The target is NADH dehydrogenase [ubiquinone] 1 alpha subcomplex subunit 5, from Eutheria.

Target sequence: MAGVLKKTTGLVGLAVCSTPHERLSILYTKILDVLAEIPKNAAYRKYTEQITNEKLAMVKAEPDVKKLEDQLQGGQLEEVILQAEHELSLARKMRDWKPWEPLVEEPPADQWKWPI

Starting minibinder sequence: SDLEELFDEMMAEALEEAEGSKNRKIFRELAAEFRHFFRRAARRAGGSEEDEEELMELLEEFMERLRDLLRS

Structure prediction before any mutation:
Amino acid sequence: MAGVLKKTTGLVGLAVCSTPHERLSILYTKILDVLAEIPKNAAYRKYTEQITNEKLAMVKAEPDVKKLEDQLQGGQLEEVILQAEHELSLARKMRDWKPWEPLVEEPPADQWKWPI
Amino acid sequence: SDLEELFDEMMAEALEEAEGSKNRKIFRELAAEFRHFFRRAARRAGGSEEDEEELMELLEEFMERLRDLLRS
């Protein structure tokens, strides 16, 4: 009984993944790589990095799909994969928007500093 | 801006949903940081319809993540 492959997830538009451990490991690793580009003192990085590391450890430690689903508490692994894909998208947007950077100020208080 | 007002409305709704959640402290820290960050990003995006649409997607994705946090 090498694990029963699902015929369907039972969810509209959500296909079965035959290699969920590999897919999740890749996604969580990508998320961590993107988070490394965000300042360490950002709460988003702090909590997301902690949660992602915990989930990656579970994926690496639990070979049984059903037990892993129970541990992650995100539904079927195909749902967890979708959630990880959304988190990767969010992390990339946070990195690209760089909302931790100061606003570009409206005109400088002193224009004469530029050499003429 | 309209984006800043939308953020405040969505955050107020999420905080009401957060009442009693065990992750309320983490939610508040993330929300406070993101409110600050989002305000800066919205001002940078001002006048660019494409950038405002991207920032709107970011807001929606972030709020979904916060709501997921509150459910755990």
């Amino acid at each position: 009984m090498a694990g029963v492959l699902k015929k369907t997830t039972g969810l509209v538009g959500l296909a079965v993944c035959s290699t969920p451990h590999e897919r999740l490991s890749i996604l969580y690793t990508k998320i961590l790589d993107v988070l490394a580009e965000i300042p360490k003192n950002a709460a988003y990085r702090k909590y997301t990095e902690q949660i992602t590391n915990e989930k990656l450890a579970m994926v690496k430690a639990e070979p049984d799909v059903k037990k892993l689903e129970d541990q992650l508490q995100g539904g079927q692994l195909e749902e967890v994969i979708l959630q990880a894909e959304h988190e990767l998208s969010l992390a990339r947007k946070m990195r690209d928007w760089k909302p931790w950077e100061p606003l570009v100020e409206e005109p400088p208080a002193d224009q004469w500093k530029w050499p003429i | 801006s309209d984006l800043e007002e939308l953020f405040d409305e969505m955050m107020a709704e999420a905080l009401e949903e957060a009442e009693g959640s065990k992750n309320r402290k983490i939610f508040r820290e993330l929300a406070a940081e993101f409110r600050h960050f989002f305000r800066r990003a919205a001002r940078r995006a001002g006048g660019s319809e494409e950038d405002e649409e991207e920032l709107m997607e970011l807001l929606e994705e972030f709020m979904e993540r916060l709501r997921d946090l509150l459910r755990s």

All structures and effects described here come from computation, and none has been measured in an experiment.

Trial 1 makes E29→V/F37→V/R44→V in the binder's second helix. E29 lies against the target's A43 and hydrogen-bonds to its Y47, F37 rests on target P99 and W100, and R44 hydrogen-bonds to the target backbone at W97 and K98. Computed binding goes down sharply, and the variant cannot be placed reliably. Valine is short, forms no side-chain hydrogen bonds and suits helices poorly, any of which could contribute.

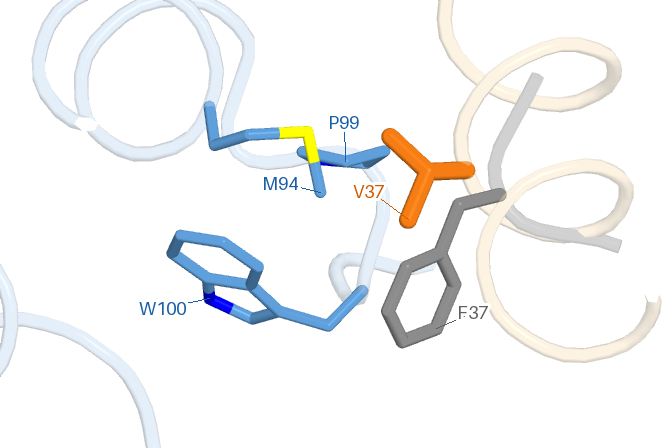
F37→V is overlaid on the earlier pose near target M94, P99 and W100, with the old side chain gray, the new one orange and target residues blue. Dashes in these pictures mark polar contacts in a single prediction; some don't hold up in repeat predictions, and the text doesn't count them.

Trial 2 returns to the starting design with L30→V/E57→D/E61→M. L30, in the second helix, touches target A43, Y44 and Y47, while E57 and E61, in the third, form salt bridges with target K93. Computed binding goes down, leaving the pose uncertain. Shortening one acid and removing the other may loosen the hold on that lysine.

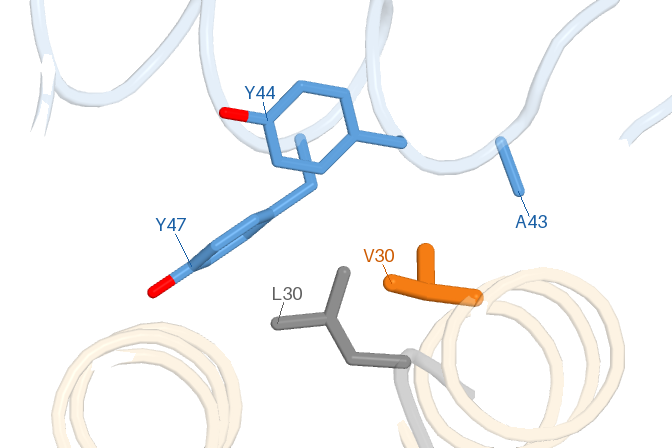
L30→V is shown with target A43, Y44 and Y47.

In trial 3, D51→L/L55→F/F62→L alters the third helix, where D51 and L55 contact target W97 and F62 contacts target L90. Computed binding stays about level, so the starting design remains the running best. F55 and L62 keep the same partners, L51 has none, and the pose shifts, with binder F37 gaining W97 as binder A41 loses it. These exchanges may roughly cancel.

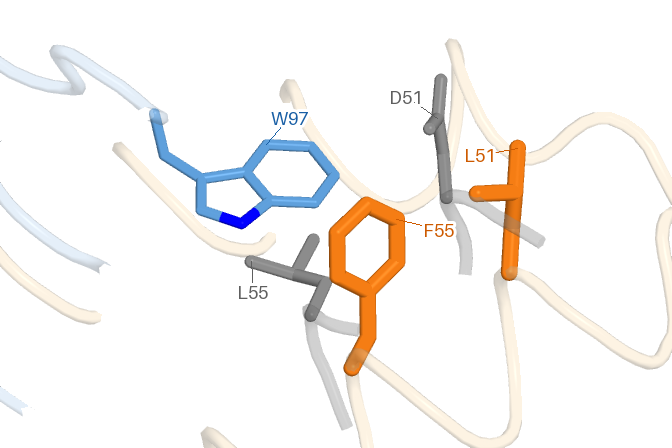
L55→F and D51→L appear beside target W97.

Trial 4 tests I26→H/E29→Q/E61→N. I26 and E29 both lean on target Y47, and E61 pairs with target K93. The result is a drop in computed binding, with no trustworthy pose. Asparagine cannot form the salt bridge, and histidine offers the tyrosine a more polar neighbor, but their effects cannot be separated.

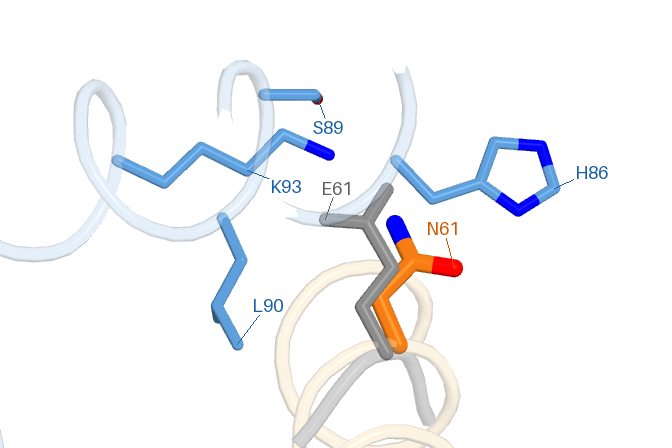
E61→N is laid onto the earlier pose with target H86, S89, L90 and K93.

Trial 5, I26→Y/E29→Q, changes the same neighbors of target Y47 and leaves E61 alone. Computed binding again goes down, and the binder's placement is unclear. Changing this pair is therefore enough to do harm, perhaps through the larger ring at 26 or the lost charge at 29.

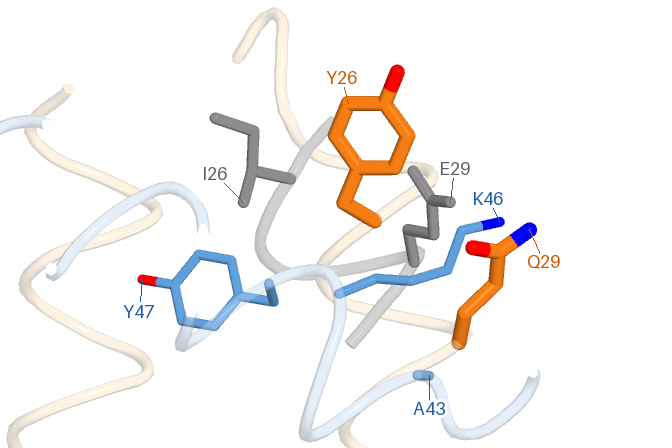
E29→Q and I26→Y are drawn with target A43, K46 and Y47.

Trial 6 introduces G20→T/F62→I. G20, in the first helix, has no lasting contact with the target, and F62 lies on target L90. Computed binding goes up by a large margin, making this the running best. I62 now meets target M94, as does binder F37. Binder F34 gains target Y44, and binder R40 bonds to the backbone of target P99, although binder D51 and L58 give up contacts. The smaller side chain may let the helices settle more snugly around M94. T20 stays off the interface, but an indirect contribution cannot be excluded.

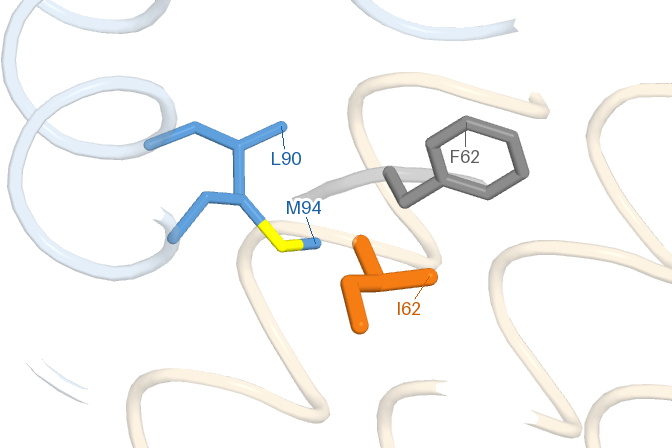
F62→I is shown with target L90 and M94.

Trial 7 adds E29→Y/A45→K/L55→W to that design. Here E29 contacts target A43 and Y47 and forms a salt bridge with target K46, while A45, in a loop, and L55 flank target W97. Computed binding falls steeply. Y29 only grazes A43, K45 loses its contact, and W55 stays on W97 in a shifted pose that takes binder F37 off target W100. The lost polar bonds and the extra bulk near W97 are both plausible causes.

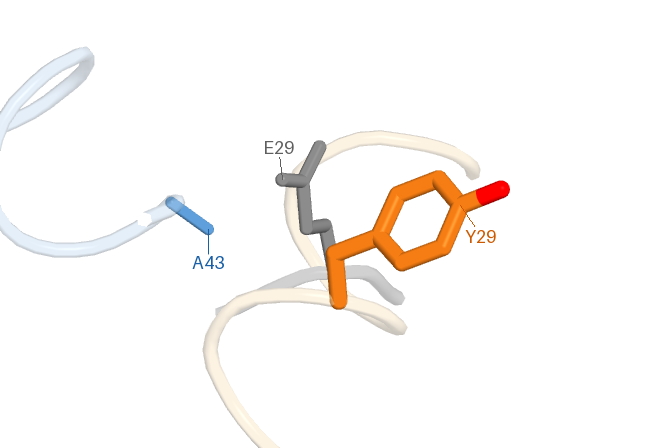
E29→Y appears near target A43, with the old binder laid onto the new pose.

Trial 8 makes K22→R/R71→Q, in a loop and near the end of the third helix. Neither original residue touches the target consistently. Computed binding goes down a long way. The replacements make no steady contact either, yet the pose moves and binder F37 leaves target M94 and W100 for W97. Local contacts do not explain why.

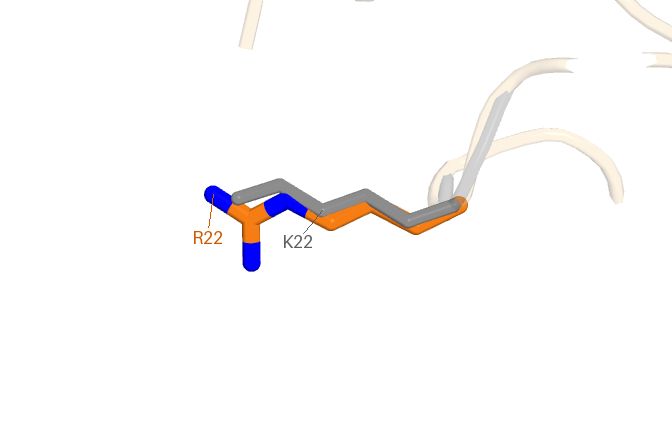
K22→R is shown with the old binder laid onto the new pose and no target residue close enough to draw.

Trial 9 brings E61→L/R65→H/S72→Q. In the running best, E61 touches target K93 and hydrogen-bonds to target S89 and the L90 backbone. R65 bonds to target T48, pairs with E87 and rests on L90, while the terminal S72 is free. Computed binding goes up, and all three mutations are carried forward. L61 spreads across target H86, S89, L90 and K93. H65 fits against target Y44, T48 and L90 while hydrogen-bonding to E87, and Q72 brushes target I51 and K55. Broader packing around L90 probably outweighs the polar bonds given up.

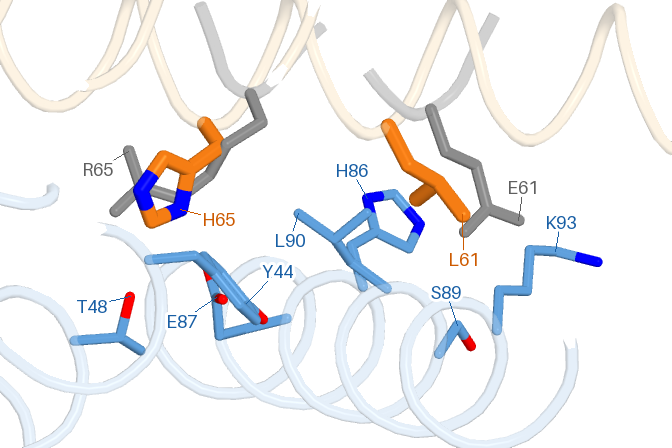
E61→L and R65→H are drawn among target Y44, T48, H86, E87, S89, L90 and K93.

Trial 10 applies E29→W/L61→S/E64→Q. E29 now touches target A43, L61 covers the patch from target H86 to K93, and E64 packs against and hydrogen-bonds to H86. A large fall in computed binding follows. W29 still meets A43, but S61 keeps only L90, Q64 loses H86, and the salt bridge from binder E57 to K93 disappears. Serine is likely too small and polar to cover what leucine did.

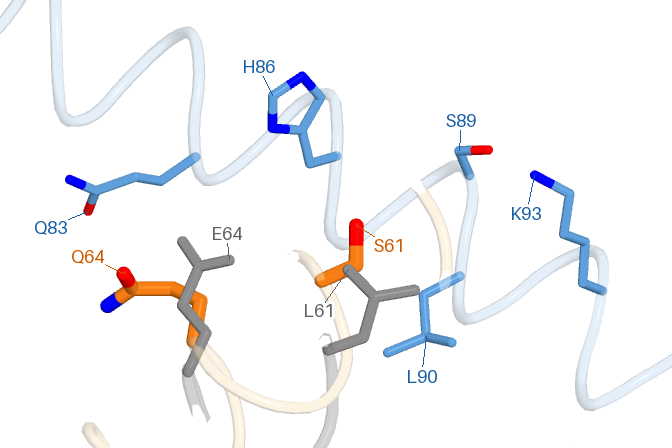
L61→S and E64→Q appear with target Q83, H86, S89, L90 and K93.

The mutations in trial 11 are F37→A/E64→S. F37 spans target M94, P99 and W100, and E64 holds target H86. Computed binding drops markedly. A37 retains M94 and P99 but misses W100, S64 merely skims target Q83, and the binder shifts. Both new side chains seem too short to do the jobs of the old ones.

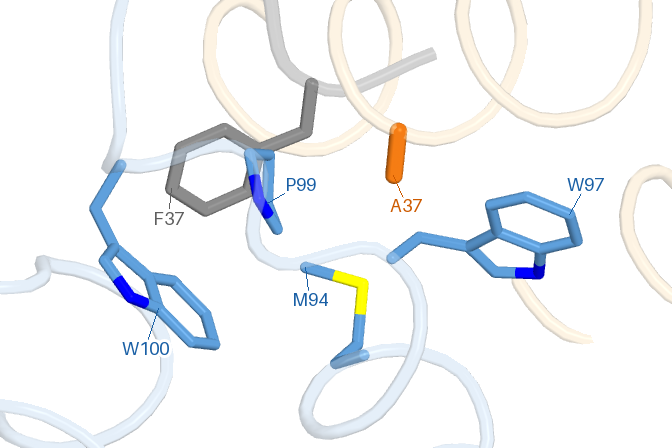
F37→A is shown with target M94, W97, P99 and W100.

Trial 12 tries L30→M/F34→A/A45→Y. L30 contacts target A43, Y44 and Y47, F34 bridges target Y44 and M94, and A45 sits at the edge of target W97. Computed binding goes down substantially. Y45 does pack against W97, but M30 keeps only Y47, A34 has no stable partner, and binder I62 loses M94. Removing the phenyl ring may leave a hollow in the middle of the interface.

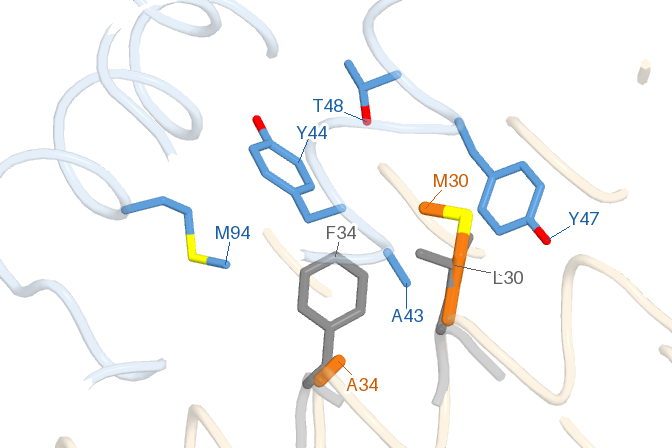
L30→M and F34→A are drawn with target A43, Y44, Y47, T48 and M94.

Trial 13 is R40→V/R44→H/L55→I. Between them, the arginines hydrogen-bond to the target backbone from W97 to E101 and lie against its P99, P102 and L103, while L55 touches target W97. Computed binding comes out far lower. None of the replacements holds a contact, and the pose shifts so that binder H36 takes up some backbone bonding. Arginine's reach and hydrogen-bond donors probably suit this loop's exposed carbonyls in a way the shorter residues cannot.

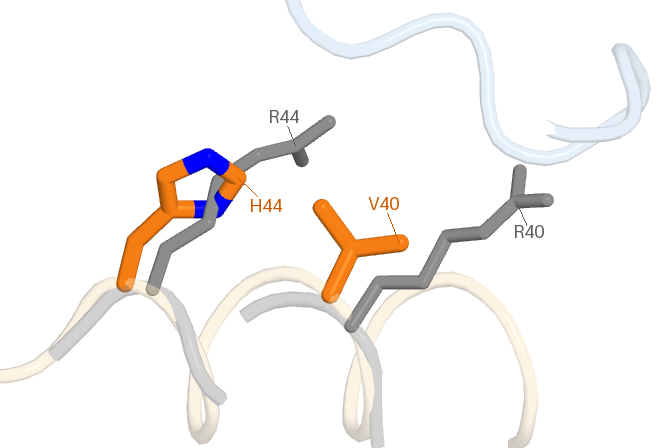
R40→V and R44→H are shown with the old binder laid onto the new pose and no target residue near enough to draw.

Trial 14 combines L30→T/F38→L/R71→Q. L30 lies on target A43, Y44 and Y47, whereas F38 and R71 have no regular partner on the target. Computed binding goes up, and this becomes the running best. T30 only lightly touches A43 and Y47, L38 and Q71 stay off the interface, and binder R40 loses target L103. The contacts do not account for the gain, though altered packing within the binder is possible. R71→Q was also in trial 8, so that loss cannot simply be blamed on it.

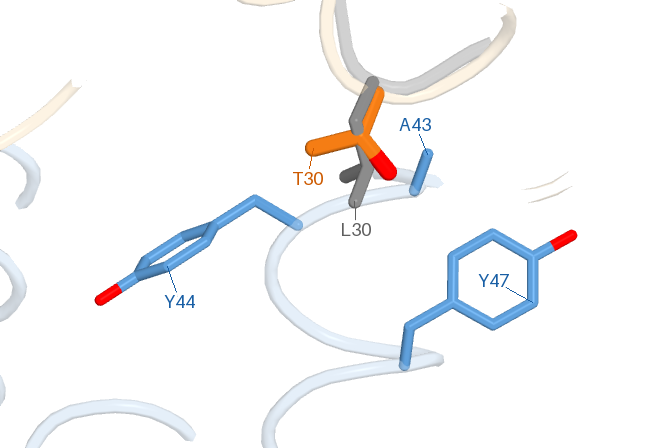
L30→T appears beside target A43, Y44 and Y47.

Trial 15 makes E29→Q/E33→D on the new running best. E29 contacts target A43 and bonds to Y47, and E33 lies along target A42 and A43 while bonding to the backbone of A43 and Y44. Computed binding goes down. The hydrogen bonds survive, but Q29 no longer packs against A43, D33 loses its packing, and binder F37 and R40 lose target W100. New contacts from binder D2 and L3 to target W114 do not compensate. The shorter aspartate may keep its bonds at the expense of the fit elsewhere.

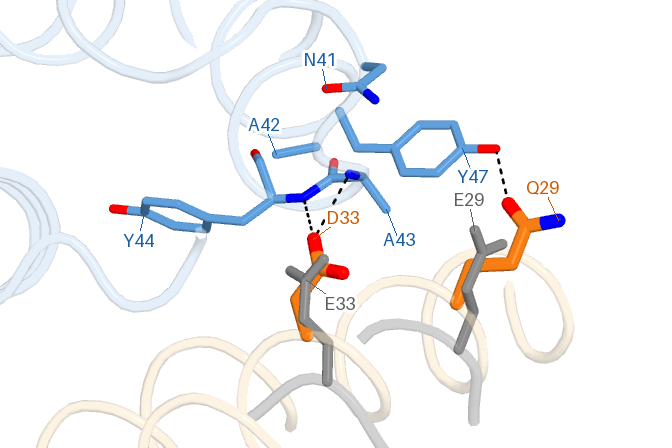
E33→D and E29→Q are shown with target N41, A42, A43, Y44 and Y47.

Trial 16 tests E29→F/R40→I/A41→L. E29 touches target A43 and Y47, R40 grips the target backbone at P99 and W100 and forms a salt bridge with E106, and A41 sits against target W97. Computed binding plunges, and no dependable pose emerges. The nonpolar replacements cannot make the bonds of E29 and R40, and leucine may crowd the tryptophan.

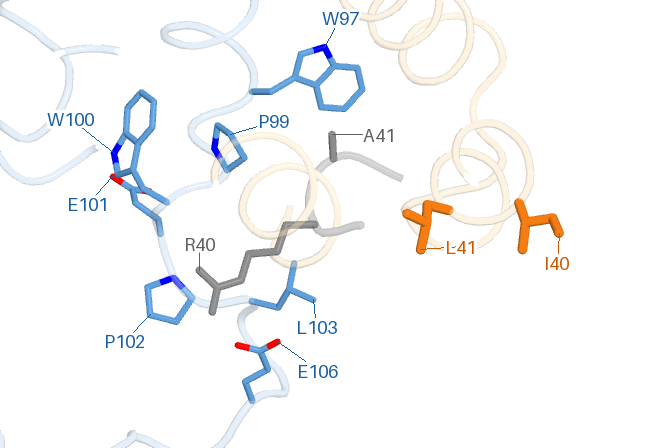
R40→I and A41→L are overlaid on the earlier pose with target W97, P99, W100, E101, P102, L103 and E106.

Trial 17 introduces F37→M/A41→E/A45→K. F37 covers target M94, P99 and W100, and both alanines touch target W97. Computed binding goes down. M37 trades W100 for W97, E41 hydrogen-bonds to W97, and K45 makes no lasting contact. The pose shifts, pulling binder E29 off its packing with target A43 and Y47, so the new bond apparently does not repay the disturbed fit.

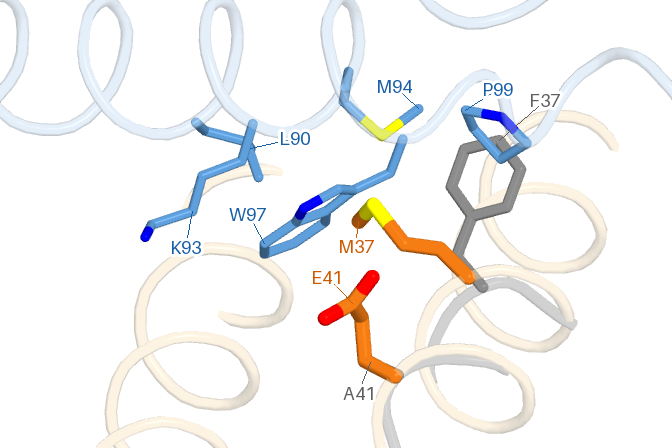
F37→M and A41→E are drawn with target L90, K93, M94, W97 and P99, with the old binder laid onto the new pose.

The best design overall comes from trial 14 and carries G20→T/L30→T/F38→L/E61→L/F62→I/R65→H/R71→Q/S72→Q. Its computed binding is far above that of the start, and its interface is predicted with confidence.

Final sequence: SDLEELFDEMMAEALEEAETSKNRKIFRETAAEFRHFLRRAARRAGGSEEDEEELMELLELIMEHLRDLLQQ

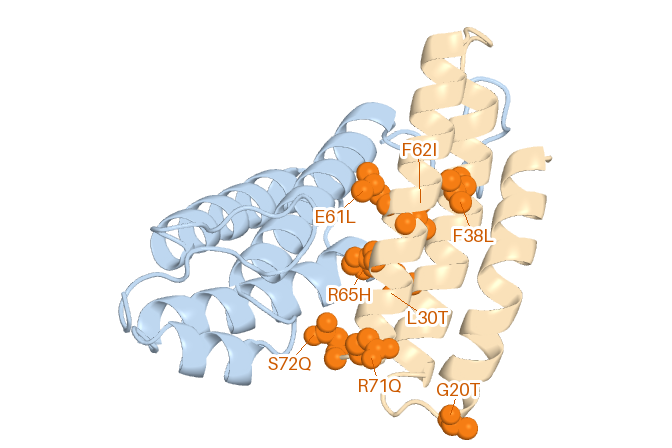
The final complex shows the target in pale blue and the binder in pale orange, with side chains that differ from the start as orange spheres.

Because mutations were always tested in groups, the preferences at single positions are inferences. The predictions favor a nonpolar center, with binder F34, F37 and I62 around target M94, F37 also reaching target P99 and W100, and L61 and H65 covering target L90. Around target W97, they favor small residues at binder 41 and 45 and a nonpolar one at 55.

At the rim, they favor long polar side chains: binder R40 and R44 for the target backbone from K98 to E101, E33 for the backbone of target A43 and Y44, E29 beside I26 for target Y47, E54 and E57 for target K93, and E64 for target H86. Binder position 30 tolerates a smaller residue. The predictions argue against trimming the rings at 34 and 37, replacing the arginines at 40 and 44 with shorter residues, exchanging E29, or adding bulk at 41 and 45.